The target is the FliG C-terminal domain-containing protein, annotated as a flagellar motor switch protein: MAMPEIPDIKPDIDLKREDVISLLLASIALEEISLAHIMNAEAEKIQEILKTCKTDELFEINDKVDKILMKAIKKEMLLQFKFENVLDLIKCNKFKKYDD

The starting binder is a 79-residue minibinder: MSKKNKKRLEKYFKLMDESDEAEIEEIEILKDLSNPKKVKKLEKLVKKIRKLNIEAIELLGEVFEDIKKKKKKKKKKKQ

The two are predicted to dock like this:
Amino acid sequence: MAMPEIPDIKPDIDLKREDVISLLLASIALEEISLAHIMNAEAEKIQEILKTCKTDELFEINDKVDKILMKAIKKEMLLQFKFENVLDLIKCNKFKKYDD
Amino acid sequence: MSKKNKKRLEKYFKLMDESDEAEIEEIEILKDLSNPKKVKKLEKLVKKIRKLNIEAIELLGEVFEDIKKKKKKKKKKKQ
């Protein structure tokens, strides 16, 4: 897997947590880019469809567009929850590190 | 027109639902990463989510490309 890079720096205890946090931040960034592509593509292509569709086709297409938009909004909410949990991991790394 | 595109949209919704289910599981795992098995599962979930999202985006693009092609055909048939 070519996604996460392991740092050259040698803090033995933090290496696995830092790799996991880097993986998660990269994953969130890629998902946000994917969502932005969906939202931009839908807006432009919906306008093109509306210009050329007959009235009866508009009702069916409008329903499908609403469902696509609803799914994108749900995904964005899930990404915000994931990001907040990653921020919590970063905070815990500062305070919970020393057990023994 | 649209039977093929209706099937593509149905699959898009299924893939997005699967991606969301995996993301909910990921969110729960992030609450406690003390177990090494959970860290391995997290990596698998990240890969799964990315694959599902890419496939869903490709299906949506196919729908829009098909719509564009039919508009082009209608313009050519002006008589």

The site is mostly helical and mixes hydrophobic residues, including Ile49, Ile68 and Leu78, with charged ones, including Glu31, Lys45, Lys75 and Lys82. The binder meets it with two helices. Every structure and binding effect described here is a computational prediction, not a measurement. Each trial is compared with the baseline, the best design so far, which is initially the starting binder.

## Trial 1: positions 23 and 31

Give a verdict on swapping the binder's glutamate 23 to asparagine and lysine 31 to alanine: tighter, looser, or the same predicted binding?

Looser, with no reliable pose. In the baseline, Glu23 on the first helix forms salt bridges with target Lys75 and Lys82, while Lys31 only grazes target Asn85. Neutral asparagine cannot keep those bridges, a plausible cost.

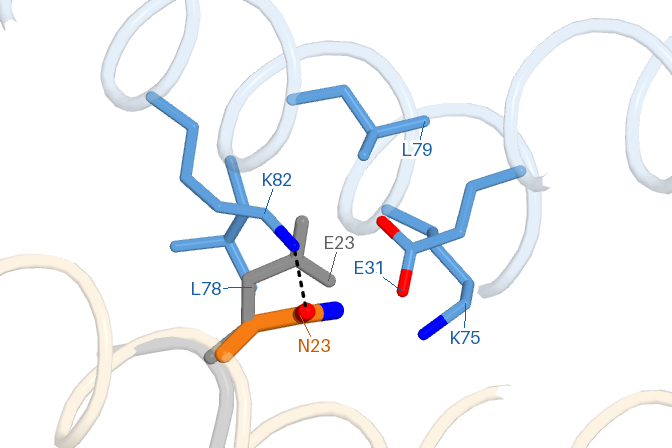
Glutamate 23 to asparagine near target Glu31, Lys75 and Lys82, with the old side chain gray, the new one orange and target residues blue. In every panel, a dashed line is a polar contact in that particular model; the text goes by what most predictions agree on, which may be fewer bonds.

## Trial 2: positions 20 and 23

If aspartate 20 to asparagine and glutamate 23 to arginine were the only differences, would predicted binding remain the same?

No, it would decrease, and the binder's placement becomes uncertain. Its Asp20 originally pairs with target Lys74 and Lys75. Together the swaps remove two negative charges and add a positive one beside several lysines, which may cause repulsion.

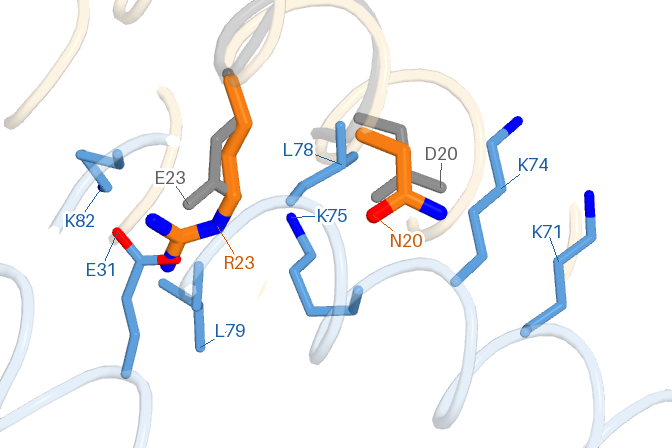
Both swaps, laid onto the earlier pose, near target Lys74, Lys75 and Lys82.

## Trial 3: positions 9 and 27

Do leucine 9 to glutamine and isoleucine 27 to tyrosine improve predicted recognition?

No, recognition worsens, and no dependable pose emerges. Binder Leu9 rests against target Lys64, and Ile27 nestles among target Leu78, Phe81 and Lys82. Glutamine is more polar and tyrosine bulkier, so either could disturb the fit.

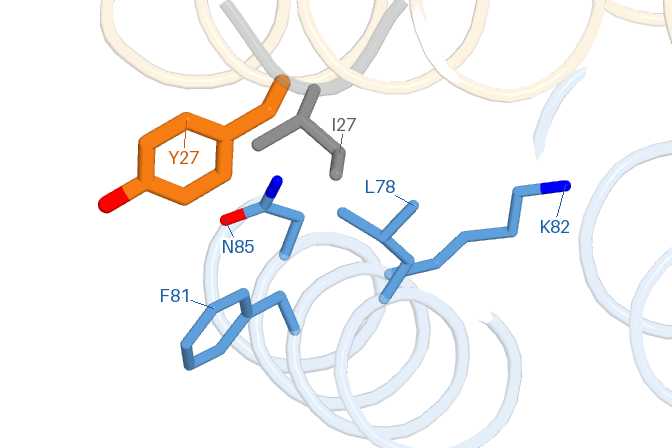
Isoleucine 27 to tyrosine near target Leu78, Phe81 and Lys82.

## Trial 4: positions 33 and 67

Will leucine 33 to alanine and isoleucine 67 to glutamate let the modelled binder engage more strongly?

No, less strongly, in a doubtful orientation. Leu33, in the binder's loop, touches target Leu89, which alanine may not reach. Ile67, on the second helix, has no consistent target contact to lose.

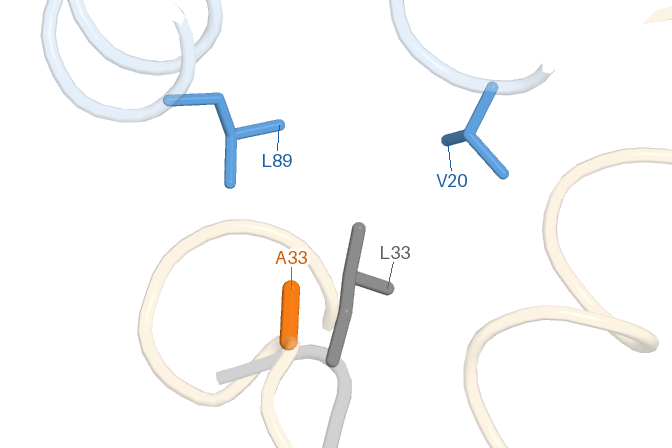
Leucine 33 to alanine near target Val20 and Leu89.

## Trial 5: positions 9 and 24

Is predicted binding tighter, looser or the same with leucine 9 to histidine and isoleucine 24 to threonine?

Looser, and the pose is unresolved. Binder Leu9 and Ile24 lie against target Lys64 and Leu78, respectively. Both replacements are more polar, perhaps a poor match for the lysine's carbon chain and the leucine.

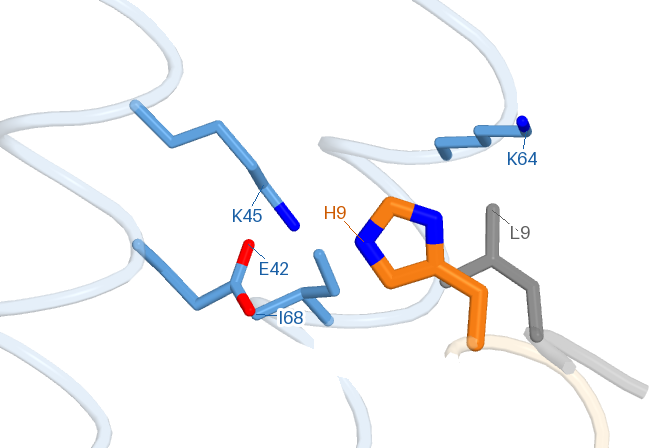
Leucine 9 to histidine near target Lys64 and Ile68.

## Trial 6: positions 26 and 60

With only glutamate 26 to histidine and leucine 60 to asparagine, would predicted binding stay the same?

No, it would fall, leaving no trustworthy pose. Binder Glu26 pairs with target Lys82, and Leu60 covers target Ile68. A salt bridge and a hydrophobic contact are both at risk, and their effects cannot be separated.

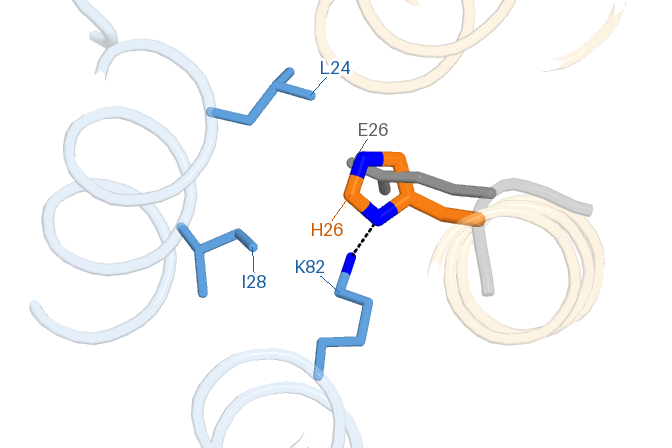
Glutamate 26 to histidine near target Leu24, Ile28 and Lys82.

## Trial 7: positions 31 and 33

Do lysine 31 to isoleucine and leucine 33 to isoleucine confer better predicted recognition?

No, it worsens, and the binder cannot be placed with confidence. Its Lys31 skims target Asn85, and its Leu33 meets target Leu89. Isoleucine keeps position 33 hydrophobic, so shape may matter there, but these contacts offer no clear explanation.

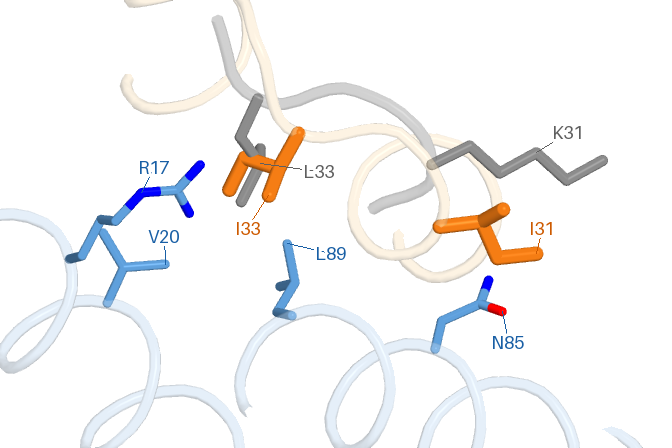
Both isoleucine swaps, laid onto the earlier pose, near target Asn85 and Leu89.

## Trial 8: positions 30 and 61

Will leucine 30 to glutamine and glycine 61 to tyrosine strengthen predicted engagement?

No, it weakens, and the arrangement is uncertain. Binder Leu30 sits against target Leu24, Lys82 and Asn85, where glutamine would offer less hydrophobic surface. Gly61 makes no lasting target contact, though a large ring might crowd its surroundings.

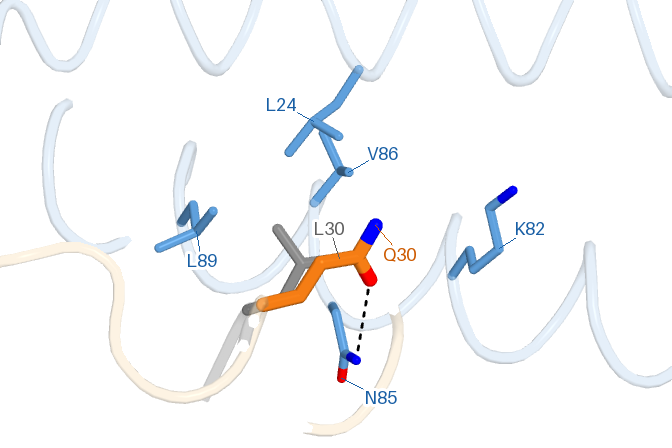
Leucine 30 to glutamine near target Leu24, Lys82 and Asn85.

## Trial 9: positions 24 and 67

Give a verdict on isoleucine 24 to alanine and isoleucine 67 to phenylalanine: tighter, looser, or the same predicted binding?

Looser, without a credible pose. Like threonine, alanine shortens binder Ile24, possibly giving up its contact with target Leu78. Ile67 has no stable partner on the target, so phenylalanine's role is unclear.

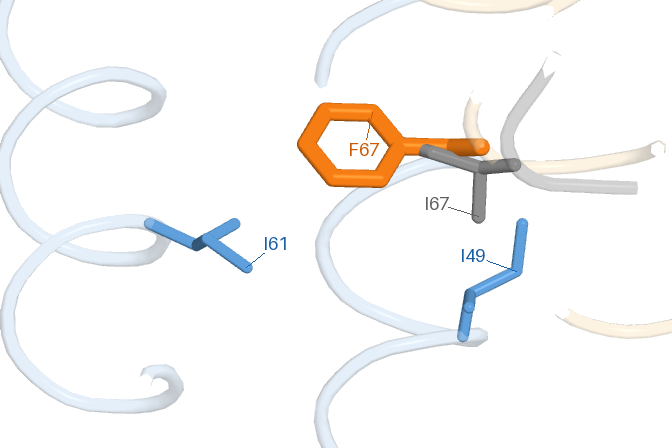
Isoleucine 67 to phenylalanine near target Ile49 and Ile61.

## Trial 10: positions 12 and 19

If tyrosine 12 to tryptophan and serine 19 to glycine were the only changes, would predicted binding hold steady?

No, it would decrease, with the pose in doubt. Binder Tyr12 only brushes target Ile38 and Ile68, while Ser19 hydrogen-bonds to target Lys75. Glycine lacks serine's hydroxyl and tends to loosen helices, and tryptophan may not fit.

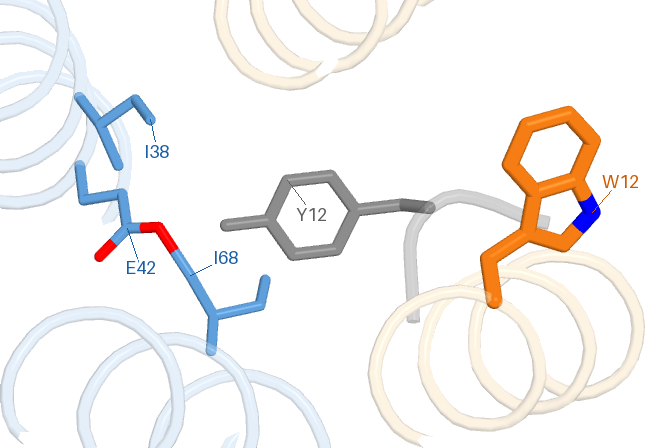
Tyrosine 12 to tryptophan, laid onto the earlier pose, near target Ile38, Glu42 and Ile68.

## Trial 11: positions 23 and 53

Do glutamate 23 to tyrosine and asparagine 53 to arginine improve predicted recognition?

No, recognition worsens, and no firm pose appears. Tyrosine removes the charge that pairs binder Glu23 with two target lysines. Binder Asn53 lightly touches target Glu31 and Lys75, so arginine could meet repulsion as well as attraction.

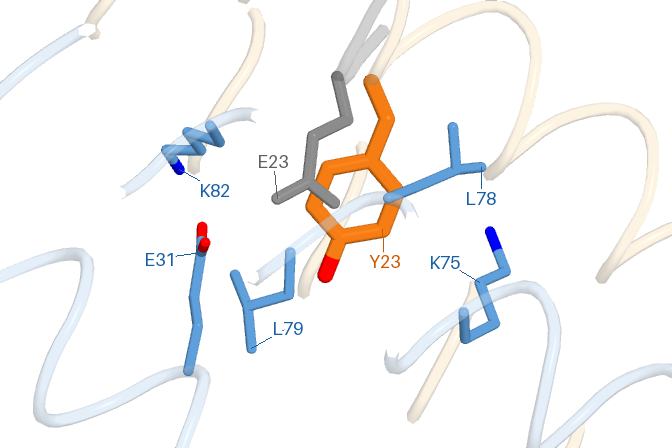
Glutamate 23 to tyrosine near target Glu31, Lys75 and Lys82.

## Trial 12: positions 50 and 68

Will arginine 50 to proline and lysine 68 to leucine let the modelled binder engage more strongly?

Yes, more strongly, and both swaps enter the baseline. On the second helix, Pro50 keeps arginine's contact with target Leu30. Lys68 has no steady partner, whereas Leu68 settles against target Lys45, Glu48 and Ile49. That added hydrophobic packing is a plausible cause, though it is not tested alone.

Binder Glu65 and Lys71 also gain salt bridges to target Lys45 and Glu57, respectively, while binder Glu23 and Ile27 lose some contact.

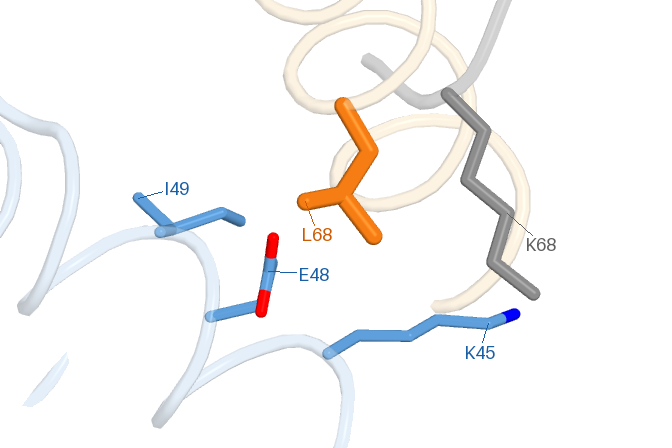
Lysine 68 to leucine near target Lys45, Glu48 and Ile49.

## Trial 13: positions 23 and 26

Is predicted binding tighter, looser or the same with glutamate 23 to phenylalanine and glutamate 26 to glutamine?

Much looser, with no reliable placement. Both binder glutamates sit near the like-charged target Glu31, but both bridge to target Lys82, and Glu23 also reaches target Lys75. Those attractions seem to outweigh the repulsion.

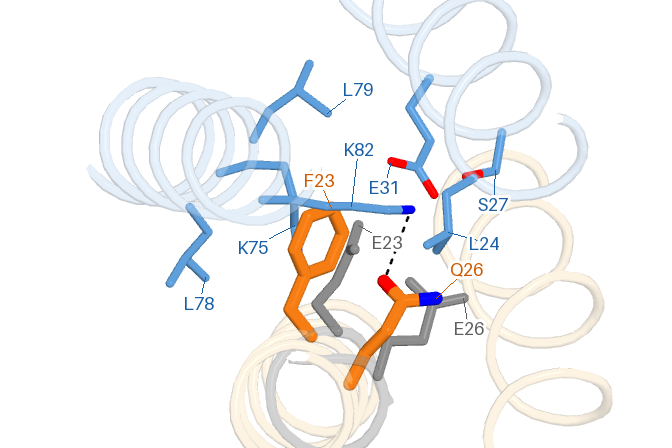
The swaps to Phe23 and Gln26 near target Glu31, Lys75 and Lys82.

## Trial 14: positions 20 and 65

If aspartate 20 to asparagine and glutamate 65 to threonine were the only differences, would predicted binding remain the same?

No, it would increase greatly, and both swaps are kept. Binder Asp20 has salt bridges to target Lys71, Lys74 and Lys75. Asn20 instead hydrogen-bonds to Lys75 and the backbone of Lys71, still lying against Lys74 and Leu78. Binder Thr65 likewise trades a salt bridge to target Lys45 for a hydrogen bond, and binder Asn53 gains one to target Lys75.

Short polar groups may fit these spots better, though neither swap can take sole credit. Asn20 also appears in trial 2, suggesting that Arg23 or the earlier baseline accounts for that loss.

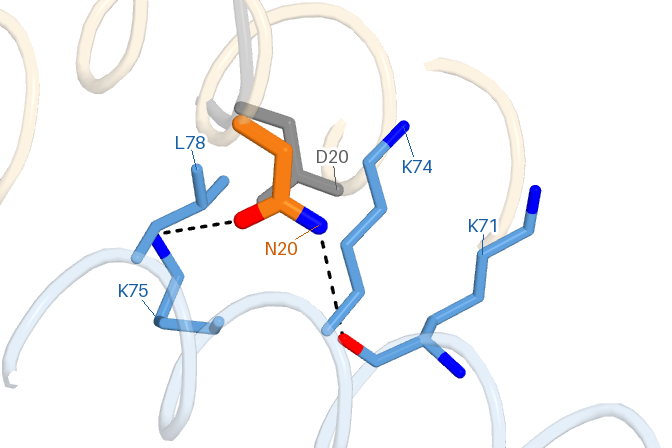
Aspartate 20 to asparagine near target Lys71, Lys74, Lys75 and Leu78.

## Trial 15: positions 20 and 49

Do asparagine 20 to glutamine and isoleucine 49 to threonine confer better predicted recognition?

No, it worsens sharply. Binder Gln20 still touches target Lys74 and Leu78 but loses both of asparagine's hydrogen bonds, and binder Asn53 loses its bond to target Lys75. Binder Thr49 bonds to target Glu31, which isoleucine only grazes. One extra carbon at position 20 may be enough to misplace the amide.

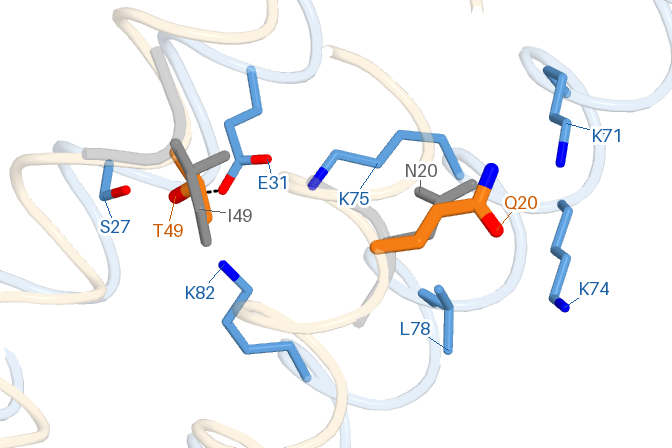
The swaps to Gln20 and Thr49 near target Glu31, Lys74, Lys75 and Leu78.

## Trial 16: positions 20 and 67

Will asparagine 20 to lysine and isoleucine 67 to valine strengthen predicted engagement?

No, it becomes far weaker, and the pose is uncertain. Lysine replaces the binder's hydrogen-bonding amide with a positive charge among target lysines. Binder Ile67 now rests on target Ile49, which the shorter valine may reach less well.

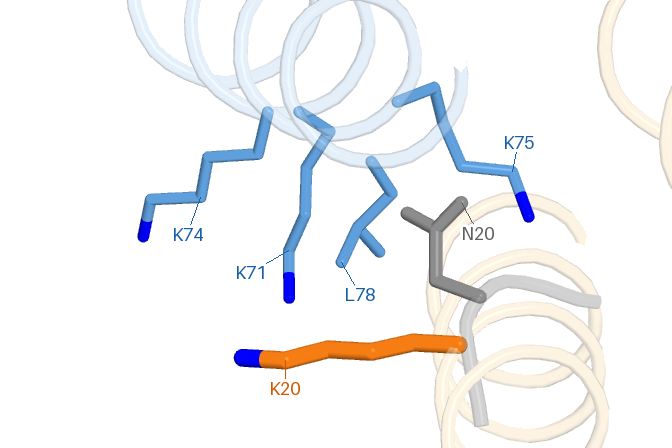
Asparagine 20 to lysine near target Lys71, Lys74 and Lys75.

## Trial 17: positions 16 and 67

Give a verdict on methionine 16 to tryptophan and isoleucine 67 to asparagine: tighter, looser, or the same predicted binding?

Far looser, with no dependable pose. The binder's flexible Met16 lies along target Lys71 and Lys75, where a rigid ring may not fit. Asn67 would put a polar group against hydrophobic target Ile49.

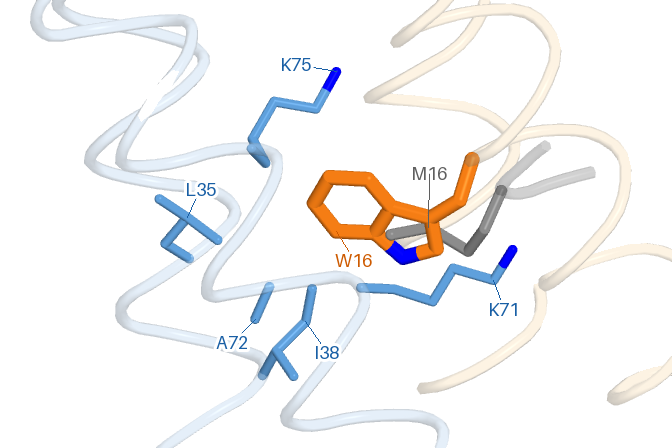
Methionine 16 to tryptophan near target Ile38, Lys71 and Lys75.

## Trial 18: positions 16 and 53

With only methionine 16 to glutamate and asparagine 53 to glutamate, would predicted binding stay the same?

No, it would drop steeply. Binder Glu16 scarcely reaches the target lysines that methionine lies along. Binder Glu53 gains a salt bridge to target Lys75 but gives up asparagine's hydrogen bond to target Glu31. Binder Leu9 and Tyr12 lose contacts too. Complementary charge apparently cannot replace a close fit here.

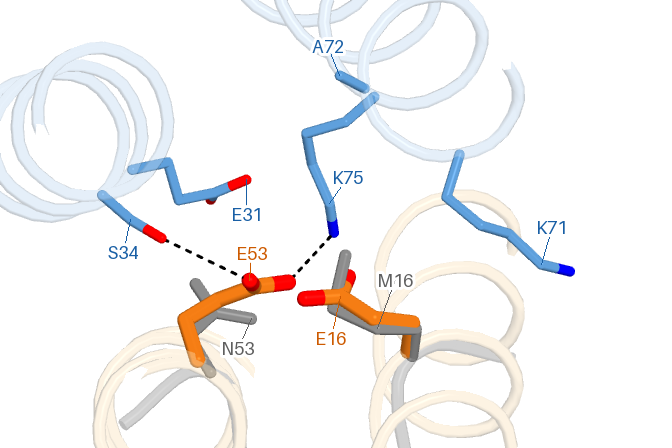
The swaps to Glu16 and Glu53 near target Glu31, Lys71 and Lys75.

## Trial 19: positions 57 and 71

Do isoleucine 57 to asparagine and lysine 71 to valine improve predicted recognition?

Yes, greatly, and both are carried forward. Binder Asn57 keeps isoleucine's contact with target Ile38. Binder Val71 gives up lysine's contacts with target Ile49 and Glu57 and settles against target Thr52 and Cys53. Binder Met1 and Gly61 gain backbone hydrogen bonds to target Glu60 and Lys45, respectively, while binder Leu9 and Tyr12 lose some contacts. Compact valine may seat the second helix better, but either swap could be responsible.

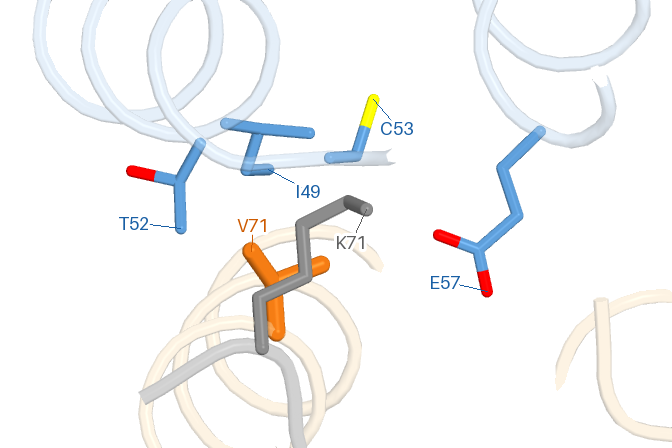
Lysine 71 to valine near target Ile49, Thr52, Cys53 and Glu57.

## What the target wants

The best design, from trial 19, carries Asn20, Pro50, Asn57, Thr65, Leu68 and Val71. Its modelled interface is confident, and it is predicted to bind far better than the start: MSKKNKKRLEKYFKLMDESNEAEIEEIEILKDLSNPKKVKKLEKLVKKIPKLNIEANELLGEVFTDILKKVKKKKKKKQ

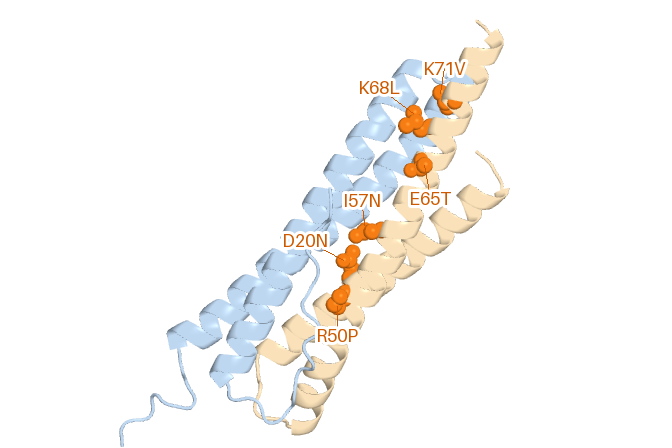
The final complex, with the target pale blue, the binder pale orange and the changed side chains as orange spheres.

Because the swaps come in pairs, preferences at single positions are inferences. On the binder's first helix, the predictions favor glutamates at 23 and 26 for target Lys82, with Glu23 also reaching target Lys75. Around that same Lys75, they favor short hydrogen-bonding groups: binder Ser19, Asn20 and, from the second helix, Asn53. Hydrophobic side chains suit binder positions 9, 16, 24, 27, 30 and 33.

On the second helix, the predictions favor Leu60 and Phe64 over target Ile68, Ile67 and Leu68 against target Ile49, a small polar Thr65 beside target Lys45, and compact Val71 by target Thr52 and Cys53.

They disfavor removing the charge at binder position 23 or 26, putting longer side chains at 20 or 53, adding positive charge near the target's lysines, and making the hydrophobic contacts at 9, 24, 30 and 60 polar.